# Minibinder design against a putative HDIG-domain nucleotidyltransferase

The target is a putative nucleotidyltransferase with an HDIG domain, from Actinomycetes.

Target sequence: MSAEQAKSAAKGLLEAGLPRRWAHTQGVAARARSIAPALAEDAELVEVAAWLHDIGYAPVVRATEFHPLDGARYLRDVLEVDEVVCRLVAHHTGALIEAEERGIIELADEFPLPEQQLLEALTYCDMTADVDGRPVDVDERLGEILTRYPSDHVVHRSILRSRPALRAAAGNVLRRISRCTATARDCCSDRSVDAWTGPSAGR

Starting binder: SIRYLKRMARRALRSGSVKEFKAAIININIFLTVRPLDSSDRQELIDLLAELLEALADHDDHDDDDDDDDDDYDDDDYDDF

Structure prediction before any mutation:
Amino acid sequence: MSAEQAKSAAKGLLEAGLPRRWAHTQGVAARARSIAPALAEDAELVEVAAWLHDIGYAPVVRATEFHPLDGARYLRDVLEVDEVVCRLVAHHTGALIEAEERGIIELADEFPLPEQQLLEALTYCDMTADVDGRPVDVDERLGEILTRYPSDHVVHRSILRSRPALRAAAGNVLRRISRCTATARDCCSDRSVDAWTGPSAGR
Amino acid sequence: SIRYLKRMARRALRSGSVKEFKAAIININIFLTVRPLDSSDRQELIDLLAELLEALADHDDHDDDDDDDDDDYDDDDYDDF
Repeated sequence: MSAEQAKSAAKGLLEAGLPRRWAHTQGVAARARSIAPALAEDAELVEVAAWLHDIGYAPVVRATEFHPLDGARYLRDVLEVDEVVCRLVAHHTGALIEAEERGIIELADEFPLPEQQLLEALTYCDMTADVDGRPVDVDERLGEILTRYPSDHVVHRSILRSRPALRAAAGNVLRRISRCTATARDCCSDRSVDAWTGPSAGR
Repeated sequence: SIRYLKRMARRALRSGSVKEFKAAIININIFLTVRPLDSSDRQELIDLLAELLEALADHDDHDDDDDDDDDDYDDDDYDDF
């Protein structure tokens, strides 16, 4: 699936009935495009997942009222989308912890966890776009969610439990961006690439 | 899958529900956009789409009420994010 096909699917599912969710989705996809140099060969995959991550809110997709699971099942069963995309949608943004709080026990068995770096990239994109799709800091985003939901709400409890992992994911992605930016500046200022001693990605 | 879409479309046509017509139309259009299909399967879905659109147009001769609209809620419910 291409990023253009993913955009068309998300637009068809979200724009008419959930225009604010569609605005947020566009913001998350824009974040994915903005970090594409740091993602290298994974850039289109993360953008595809960004477009599709919230389709579980759409009325024609909703089944369990848990949108990560509903979205992943729709992608697998209705659209027959690549398994890696289904796993990314199923687990986006601390979904496993929220599934536990909701008593949904089958999430990880039905959809195995995706590769950590891919999930962290999607999580960063989701947590750096606000409810209207505008760029936002991850701590400001977390604060807004915790204020919006009362302390006894499942989302509030889930976010408190997920917060250390969400911050760690954002930190890991920001470090990847900084390494990519520093490498690009070095290549532009010095035509000799760091072939023999360049920093390793994934340290 | 195409089997799921065919079943959903046929159920909608039997029910006469505007909500079900619209849901089937949305799902078929998305599937046609994102899946590579052979010409036979593509034609089957195009024919079902035409039947659904005709049924929707016939039903629009009546003042049909809105179905349950669950999108009145904050779309951050249960996710937040």

All structures and binding effects here are model predictions, not experimental findings.

## Trial 1: I26→H and F81→H

The binder variant with I26→H and F81→H shows far poorer predicted binding than the template, meaning the best design so far (here, the starting binder).

In the template, I26 on the binder's second helix rests against target V60. F81, at the end of the binder's acidic tail, sits against target T93, I145 and I159 while its backbone hydrogen-bonds to target H24 and R141. Histidine is more polar than either original residue and may suit these largely nonpolar spots less well. The variant has no reliable pose, however, so its contacts can't be read. Neither change is kept.

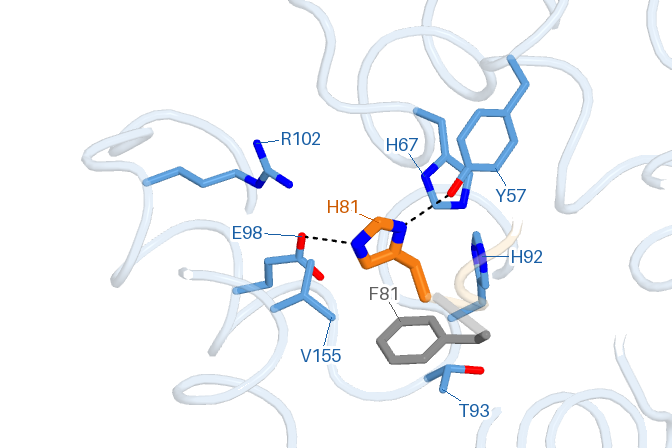
Binder F81→H with target Y57, H67, T93 and V155 among the residues drawn; in the close-ups, the old side chain is gray, the new one orange and the target's residues blue. The close-ups each come from a single predicted structure, whose polar contacts are dashed; the discussion ignores those that don't recur across predictions.

## Trial 2: I26→F, R35→N and D79→I

With I26→F, R35→N and D79→I together, the variant is predicted to bind far less strongly than the template.

Binder R35, in the loop just past the second helix, forms a salt bridge with target E80 and hydrogen-bonds to its backbone. Binder D79 pairs with target R21 and lies against target Y57. The changes remove both charges and put a bulkier ring where I26 meets target V60. No dependable placement emerges, and any of the three could be responsible. The template stands.

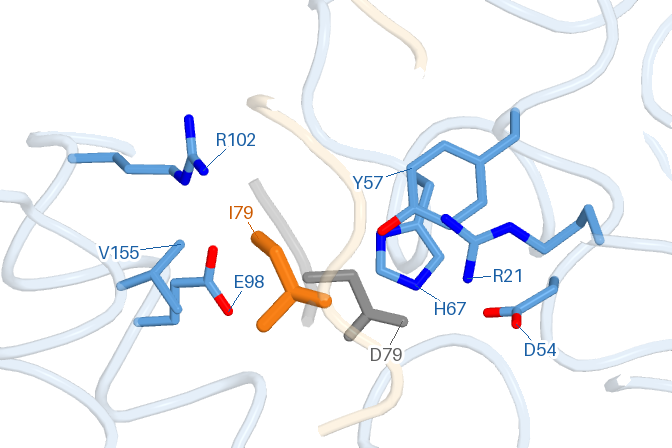
Binder D79→I, with target R21, D54, Y57 and H67 among the residues drawn.

## Trial 3: I26→F and F81→V

If I26→F and F81→V are introduced, binding is expected to weaken sharply.

Both residues stay hydrophobic, but the one facing target V60 grows, while the one against target T93, I145 and I159 shrinks. Again the model can't place the binder with confidence. Every variant so far replaces I26, which hints that its shape matters, though it never changes alone. The pair is dropped.

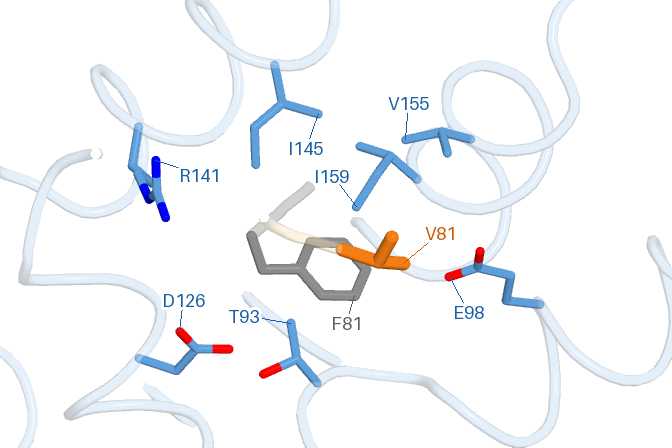
Binder F81→V, with target T93, R141, I145 and I159 among the residues drawn.

## Trial 4: S1→N, L5→G and D75→M

What S1→N, L5→G and D75→M do, in the model, is greatly reduce binding.

The backbone of binder S1 hydrogen-bonds to the backbones of target D77 and V78. L5, on the binder's first helix, only grazes target V78, and D75 in the tail has no stable partner. Glycine could loosen that helix, but the new pose is too uncertain to check. Since this variant keeps I26, the starting interface may simply be easy to upset. None of the changes is kept.

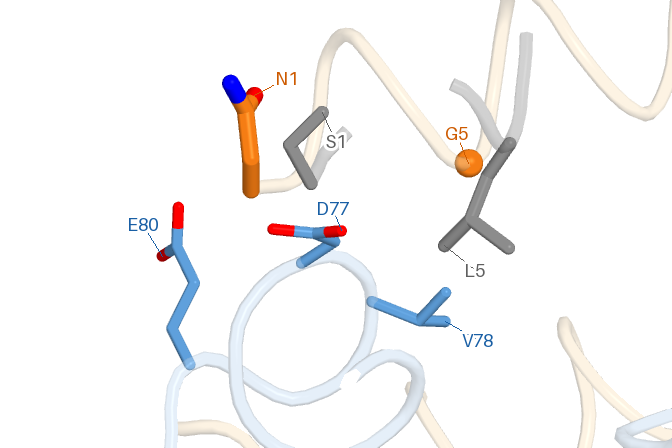
Binder S1→N and L5→G with target D77, V78 and E80.

## Trial 5: N27→H

Looking at N27→H, the predicted binding verdict is favorable.

N27, on the binder's second helix, hydrogen-bonds to target Y74. Histidine keeps that bond, adds one to the backbone of target V60, and packs against both residues. Binder Y78 in the tail also settles against target Y57.

As this is the only change, it gets the credit. The likely reason is that an imidazole ring can donate and accept hydrogen bonds, like an amide, while offering a broader face to the neighboring valine and tyrosine. This variant becomes the template.

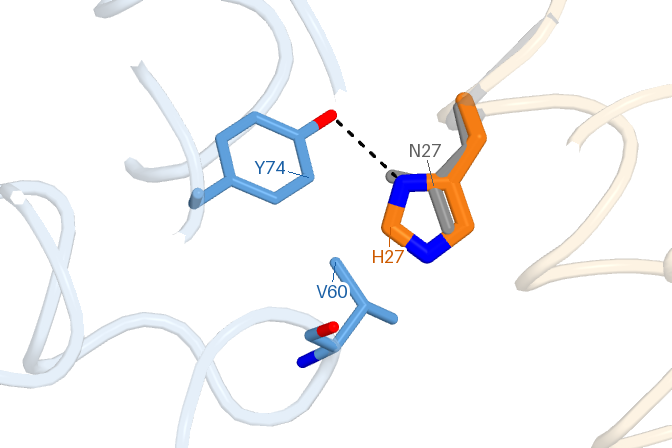
Binder N27→H with target V60 and Y74.

## Trial 6: D72→R

The D72→R variant shows essentially unchanged predicted binding.

This tail position holds no lasting contact with the target as either aspartate or arginine, which probably explains why reversing the charge matters so little. Binder D80 picks up a contact with target Y57, to no evident benefit. The template keeps D72.

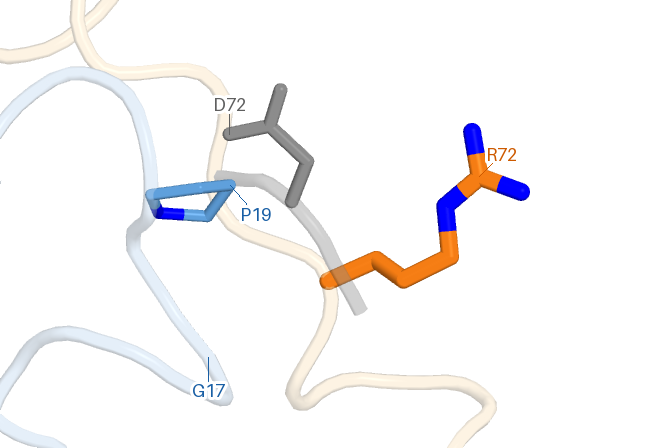
Binder D72→R with target G17 and P19.

## Trial 7: D69→W

The D69→W variant is predicted to bind about as strongly as the template.

Tryptophan offers plenty of surface to bury, but it needs something to bury it against. At this point in the binder's tail, neither the old residue nor the new one engages the target consistently. The change isn't carried forward.

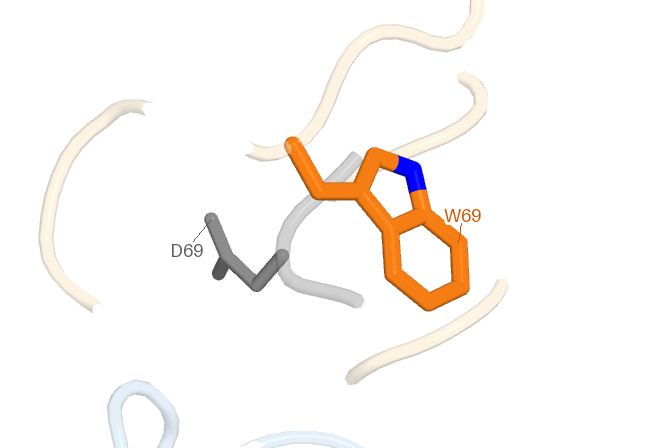
Binder D69→W, with the old binder overlaid on the new pose and no target residue close enough to draw.

## Trial 8: S1→K and F31→L

If S1→K and F31→L go into the binder, binding is expected to weaken.

The backbone hydrogen bonds from binder S1 to target D77 and V78 give way to a glancing contact between K1 and target E80. On the second helix, L31 still leans on target L79, as F31 does. Binder R35 now packs against target L79 and E80 but loses its hydrogen bond to the E80 backbone, while the backbone of binder F81 gains one to target H24.

The lost bonds around target D77 to E80 may outweigh the gains, although the two changes can't be separated. The template stays as it is.

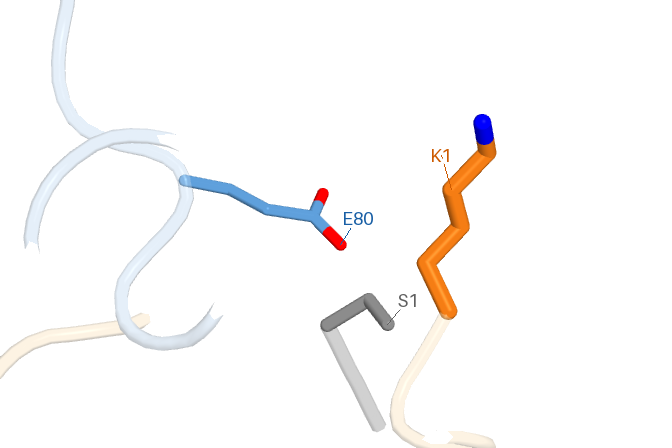
Binder S1→K with target E80, the old binder overlaid on the new pose.

## Trial 9: V34→A, D76→E and Y78→S

What V34→A, D76→E and Y78→S do, basically, is reduce predicted binding.

V34, at the end of the binder's second helix, packs against target M1, Q5 and L79; alanine only brushes target M1, Q5 and A9. In the tail, Y78 lies against target Y57, R62 and E65, whereas S78 makes a backbone hydrogen bond to target Y149. Binder position 76 goes from faint contact with target Y149 and H153 to nothing steady.

Binder R35 also loses its salt bridge and hydrogen bond to target E80, bonding to the target L79 backbone instead. Despite scattered gains elsewhere, thinner packing and the loosened hold on E80 plausibly account for the drop. All three changes are discarded.

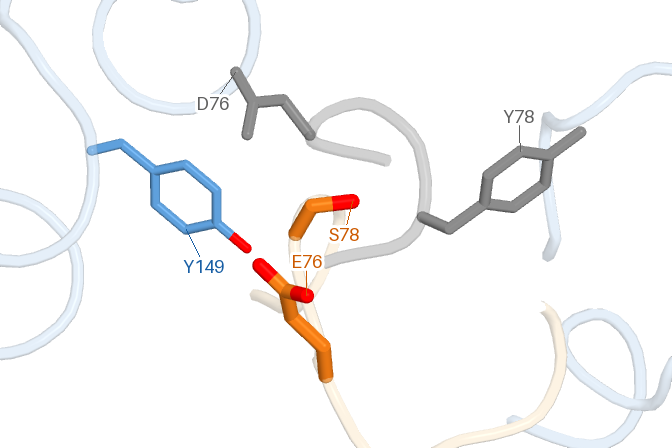
Binder Y78→S and D76→E with target Y149, the old binder overlaid on the new pose.

## Trial 10: T33→I and R35→Q

For T33→I with R35→Q, the computed binding verdict is favorable.

Binder T33 makes a backbone hydrogen bond to target Q5. Isoleucine preserves it and adds packing against Q5 and S8 on the target's N-terminal helix. Binder Q35 gives up arginine's salt bridge with target E80, but hydrogen-bonds to the backbones of both target L79 and E80. Nearby, binder I30 gains contact with target G12 and V34 loses contact with target Q5, while the tail picks up backbone bonds to target R141 and Y149.

The salt bridge is evidently dispensable in this combination. A neutral amide seems well suited to the exposed backbone where the target's helix ends, though the extra packing from I33 could matter just as much. Both changes enter the template.

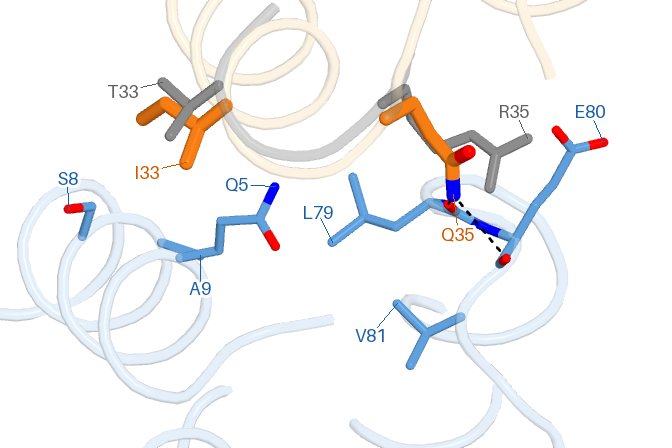
Binder R35→Q and T33→I with target Q5, S8, A9, L79, E80 and V81.

## Trial 11: I30→A and F31→Y

The variant with I30→A and F31→Y shows better predicted binding.

Binder I30 packs against target A9, G12, L13 and L79, and alanine retains only L79. Binder Y31 keeps phenylalanine's contact with target L79 and adds a hydrogen bond to target E80, presumably through its hydroxyl. Binder I33 now reaches target A9, while S1 loses its backbone bond to target V78.

Trimming a well-packed isoleucine looks costly, but it may let the binder's helix sit closer. Alternatively, the tyrosine may more than pay for the loss. Both changes are carried forward.

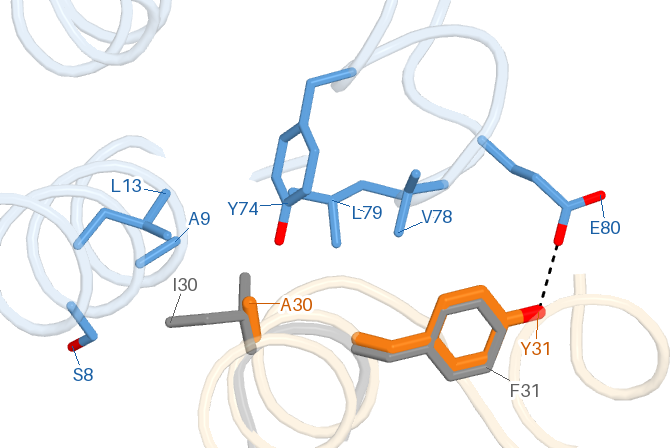
Binder I30→A and F31→Y with target S8, A9, L13, Y74, V78, L79 and E80.

## Trial 12: L5→V and Q35→L

With L5→V and Q35→L, the variant is modelled as binding less strongly than the template.

Binder position 5 just skims target V78 either way. The clearer difference is at binder position 35, where leucine's side chain can't hydrogen-bond to the backbones of target L79 and E80 and finds no other stable contact. Binder A30 also slips off target L79, and D75 loses a salt bridge with target R62.

Binder S1 and H27 regain backbone bonds, to target D77 and V78 and to target V60 respectively, but apparently these don't compensate. Losing the amide is the likelier cause, though it isn't tested alone. The template keeps L5 and Q35.

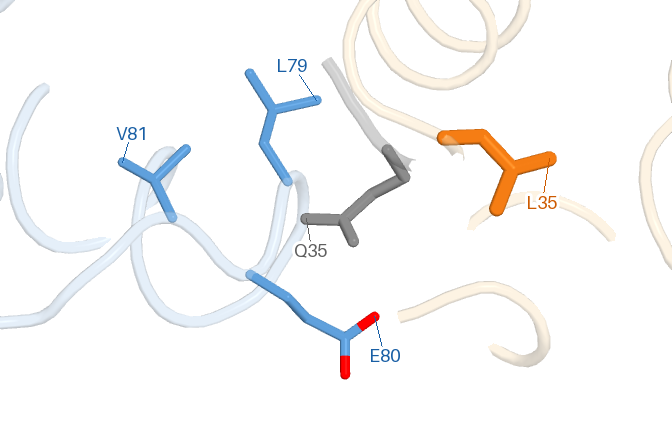
Binder Q35→L with target L79, E80 and V81.

## Trial 13: Y4→F and D75→Y

If Y4→F and D75→Y are introduced, binding is expected to stay about the same.

On the binder's first helix, F4 covers target V78 just as Y4 does, suggesting that the ring matters more than the hydroxyl. In the tail, Y75 loses aspartate's salt bridge with target R62 and finds no replacement, so that bridge seems to contribute little. Neither change is adopted.

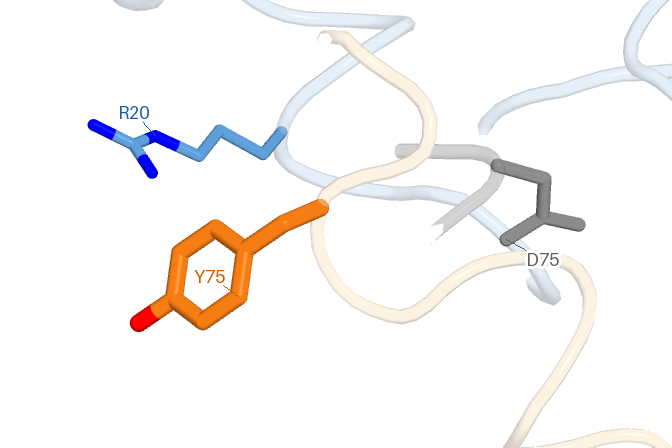
Binder D75→Y with target R20, the old binder overlaid on the new pose.

## Trial 14: D79→L

What D79→L does is leave predicted binding about where it was.

Binder position 79 trades its salt bridge with target R21 for packing against target Y57 and a backbone hydrogen bond to target Y149. Binder D80 gains a backbone bond to target R148, and the bridge from binder D75 to target R62 disappears. The tail seems able to exchange one set of weak contacts for another. The template is unchanged.

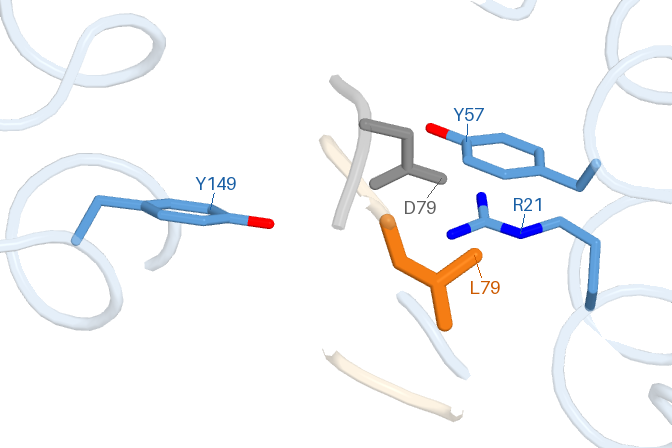
Binder D79→L with target R21, Y57 and Y149, the old binder overlaid on the new pose.

## Trial 15: D77→E and D79→N

Looking at D77→E and D79→N, the predicted verdict is neutral.

Binder position 77 has no steady partner before or after. Binder N79 replaces the salt bridge to target R21 with a hydrogen bond, and its backbone bonds to target Y149. The backbone of binder F81 also reaches target R21, while binder D75 again lets go of target R62. As in trial 14, a charge at position 79 appears unnecessary. The changes aren't kept.

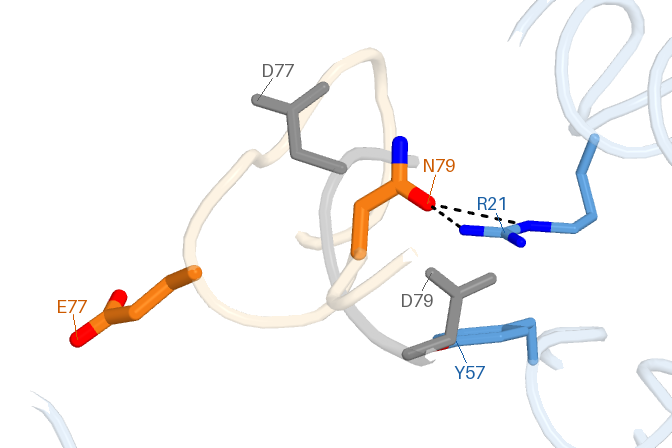
Binder D79→N and D77→E with target R21 and Y57, the old binder overlaid on the new pose.

## Trial 16: D72→A

The D72→A variant shows little change in computed binding.

Binder D72 only grazes target R62, and alanine makes no lasting contact. Binder Y78 moves against R62 as binder D75 loses its bridge to it. With aspartate, arginine and alanine all faring alike, position 72 appears to add little to the interface. The template stands.

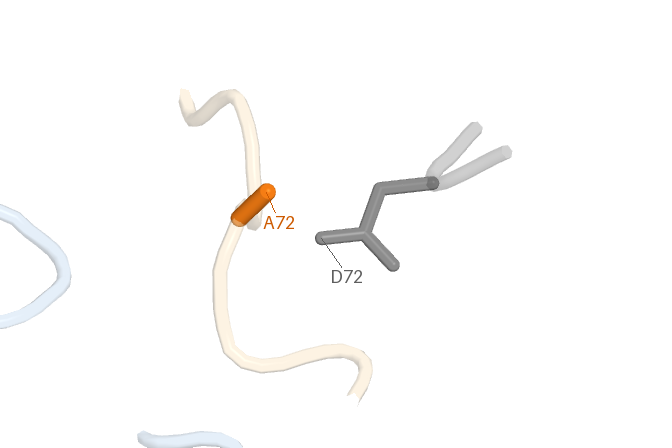
Binder D72→A, with the old binder overlaid on the new pose and no target residue close enough to draw.

## Trial 17: L5→F, D79→E and F81→Q

With L5→F, D79→E and F81→Q, the variant is predicted to bind more strongly than the template.

Where binder L5 merely skims target V78, the larger phenylalanine packs against it, as neighboring Y4 does. The tail, meanwhile, loses contacts. Binder E79 lacks the salt bridge to target R21, and D75 loses its bridge to target R62. F81, by now only brushing target residues such as Y57, R141 and I145, becomes a glutamine with no stable partner.

Fuller coverage of target V78 is the most visible explanation, although the tail changes may also contribute. All three are kept.

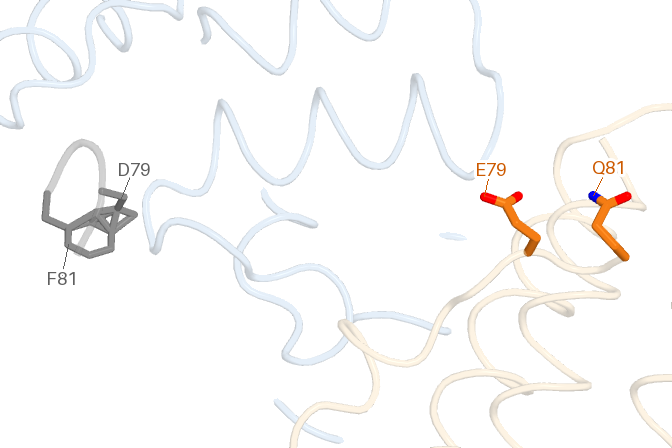
Binder F81→Q and D79→E, with the old binder overlaid on the new pose and no target residue close enough to draw.

## The final design

The trial 17 variant is the best overall, with a confidently modelled interface and far better predicted binding than the start. It carries L5→F, N27→H, I30→A, F31→Y, T33→I, R35→Q, D79→E and F81→Q.

Final binder: SIRYFKRMARRALRSGSVKEFKAAIIHINAYLIVQPLDSSDRQELIDLLAELLEALADHDDHDDDDDDDDDDYDDDDYEDQ

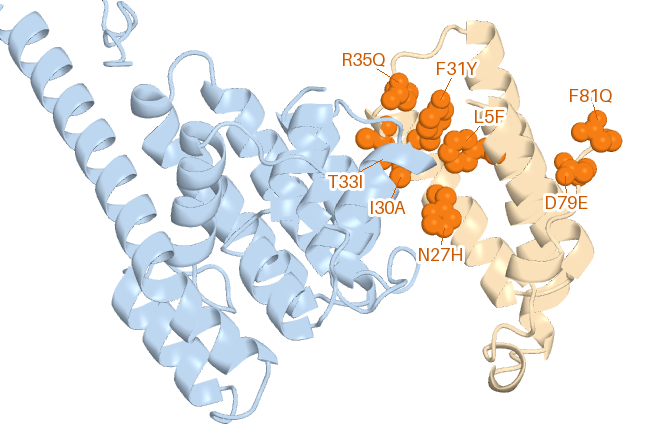
The whole final complex, with the target pale blue, the binder pale orange and the side chains that differ from the start as orange spheres.

## What this target wants from a binder

The predictions favor a binder that covers the target's N-terminal helix, V60, and the stretch from Y74 to E80, combining hydrophobic packing with hydrogen bonds from uncharged groups.

On the binder's first helix, that means aromatic rings at positions 4 and 5 against target V78, with the S1 backbone bonding to target E80. On the second, it means I26 against target V60 and a histidine at 27 that packs against V60 and Y74 while hydrogen-bonding to Y74. H27 is the only improvement isolated as a single change. A small residue at 30 and a tyrosine at 31 work together over target L79, with the tyrosine also bonding to target E80. Branched hydrophobic residues complete the helix, I33 against target Q5, S8 and A9, and V34 against target M1. Just beyond, glutamine at 35 suits the backbone of target L79 and E80.

The changes to be wary of are rings at binder position 26, glycine or valine at 5, lysine at 1 paired with leucine at 31, alanine at 34 and leucine at 35. Each appears in variants with weaker predicted binding, though always alongside other changes. The models give little reason to tune the acidic tail, whose contacts shift from variant to variant and are absent from the final interface.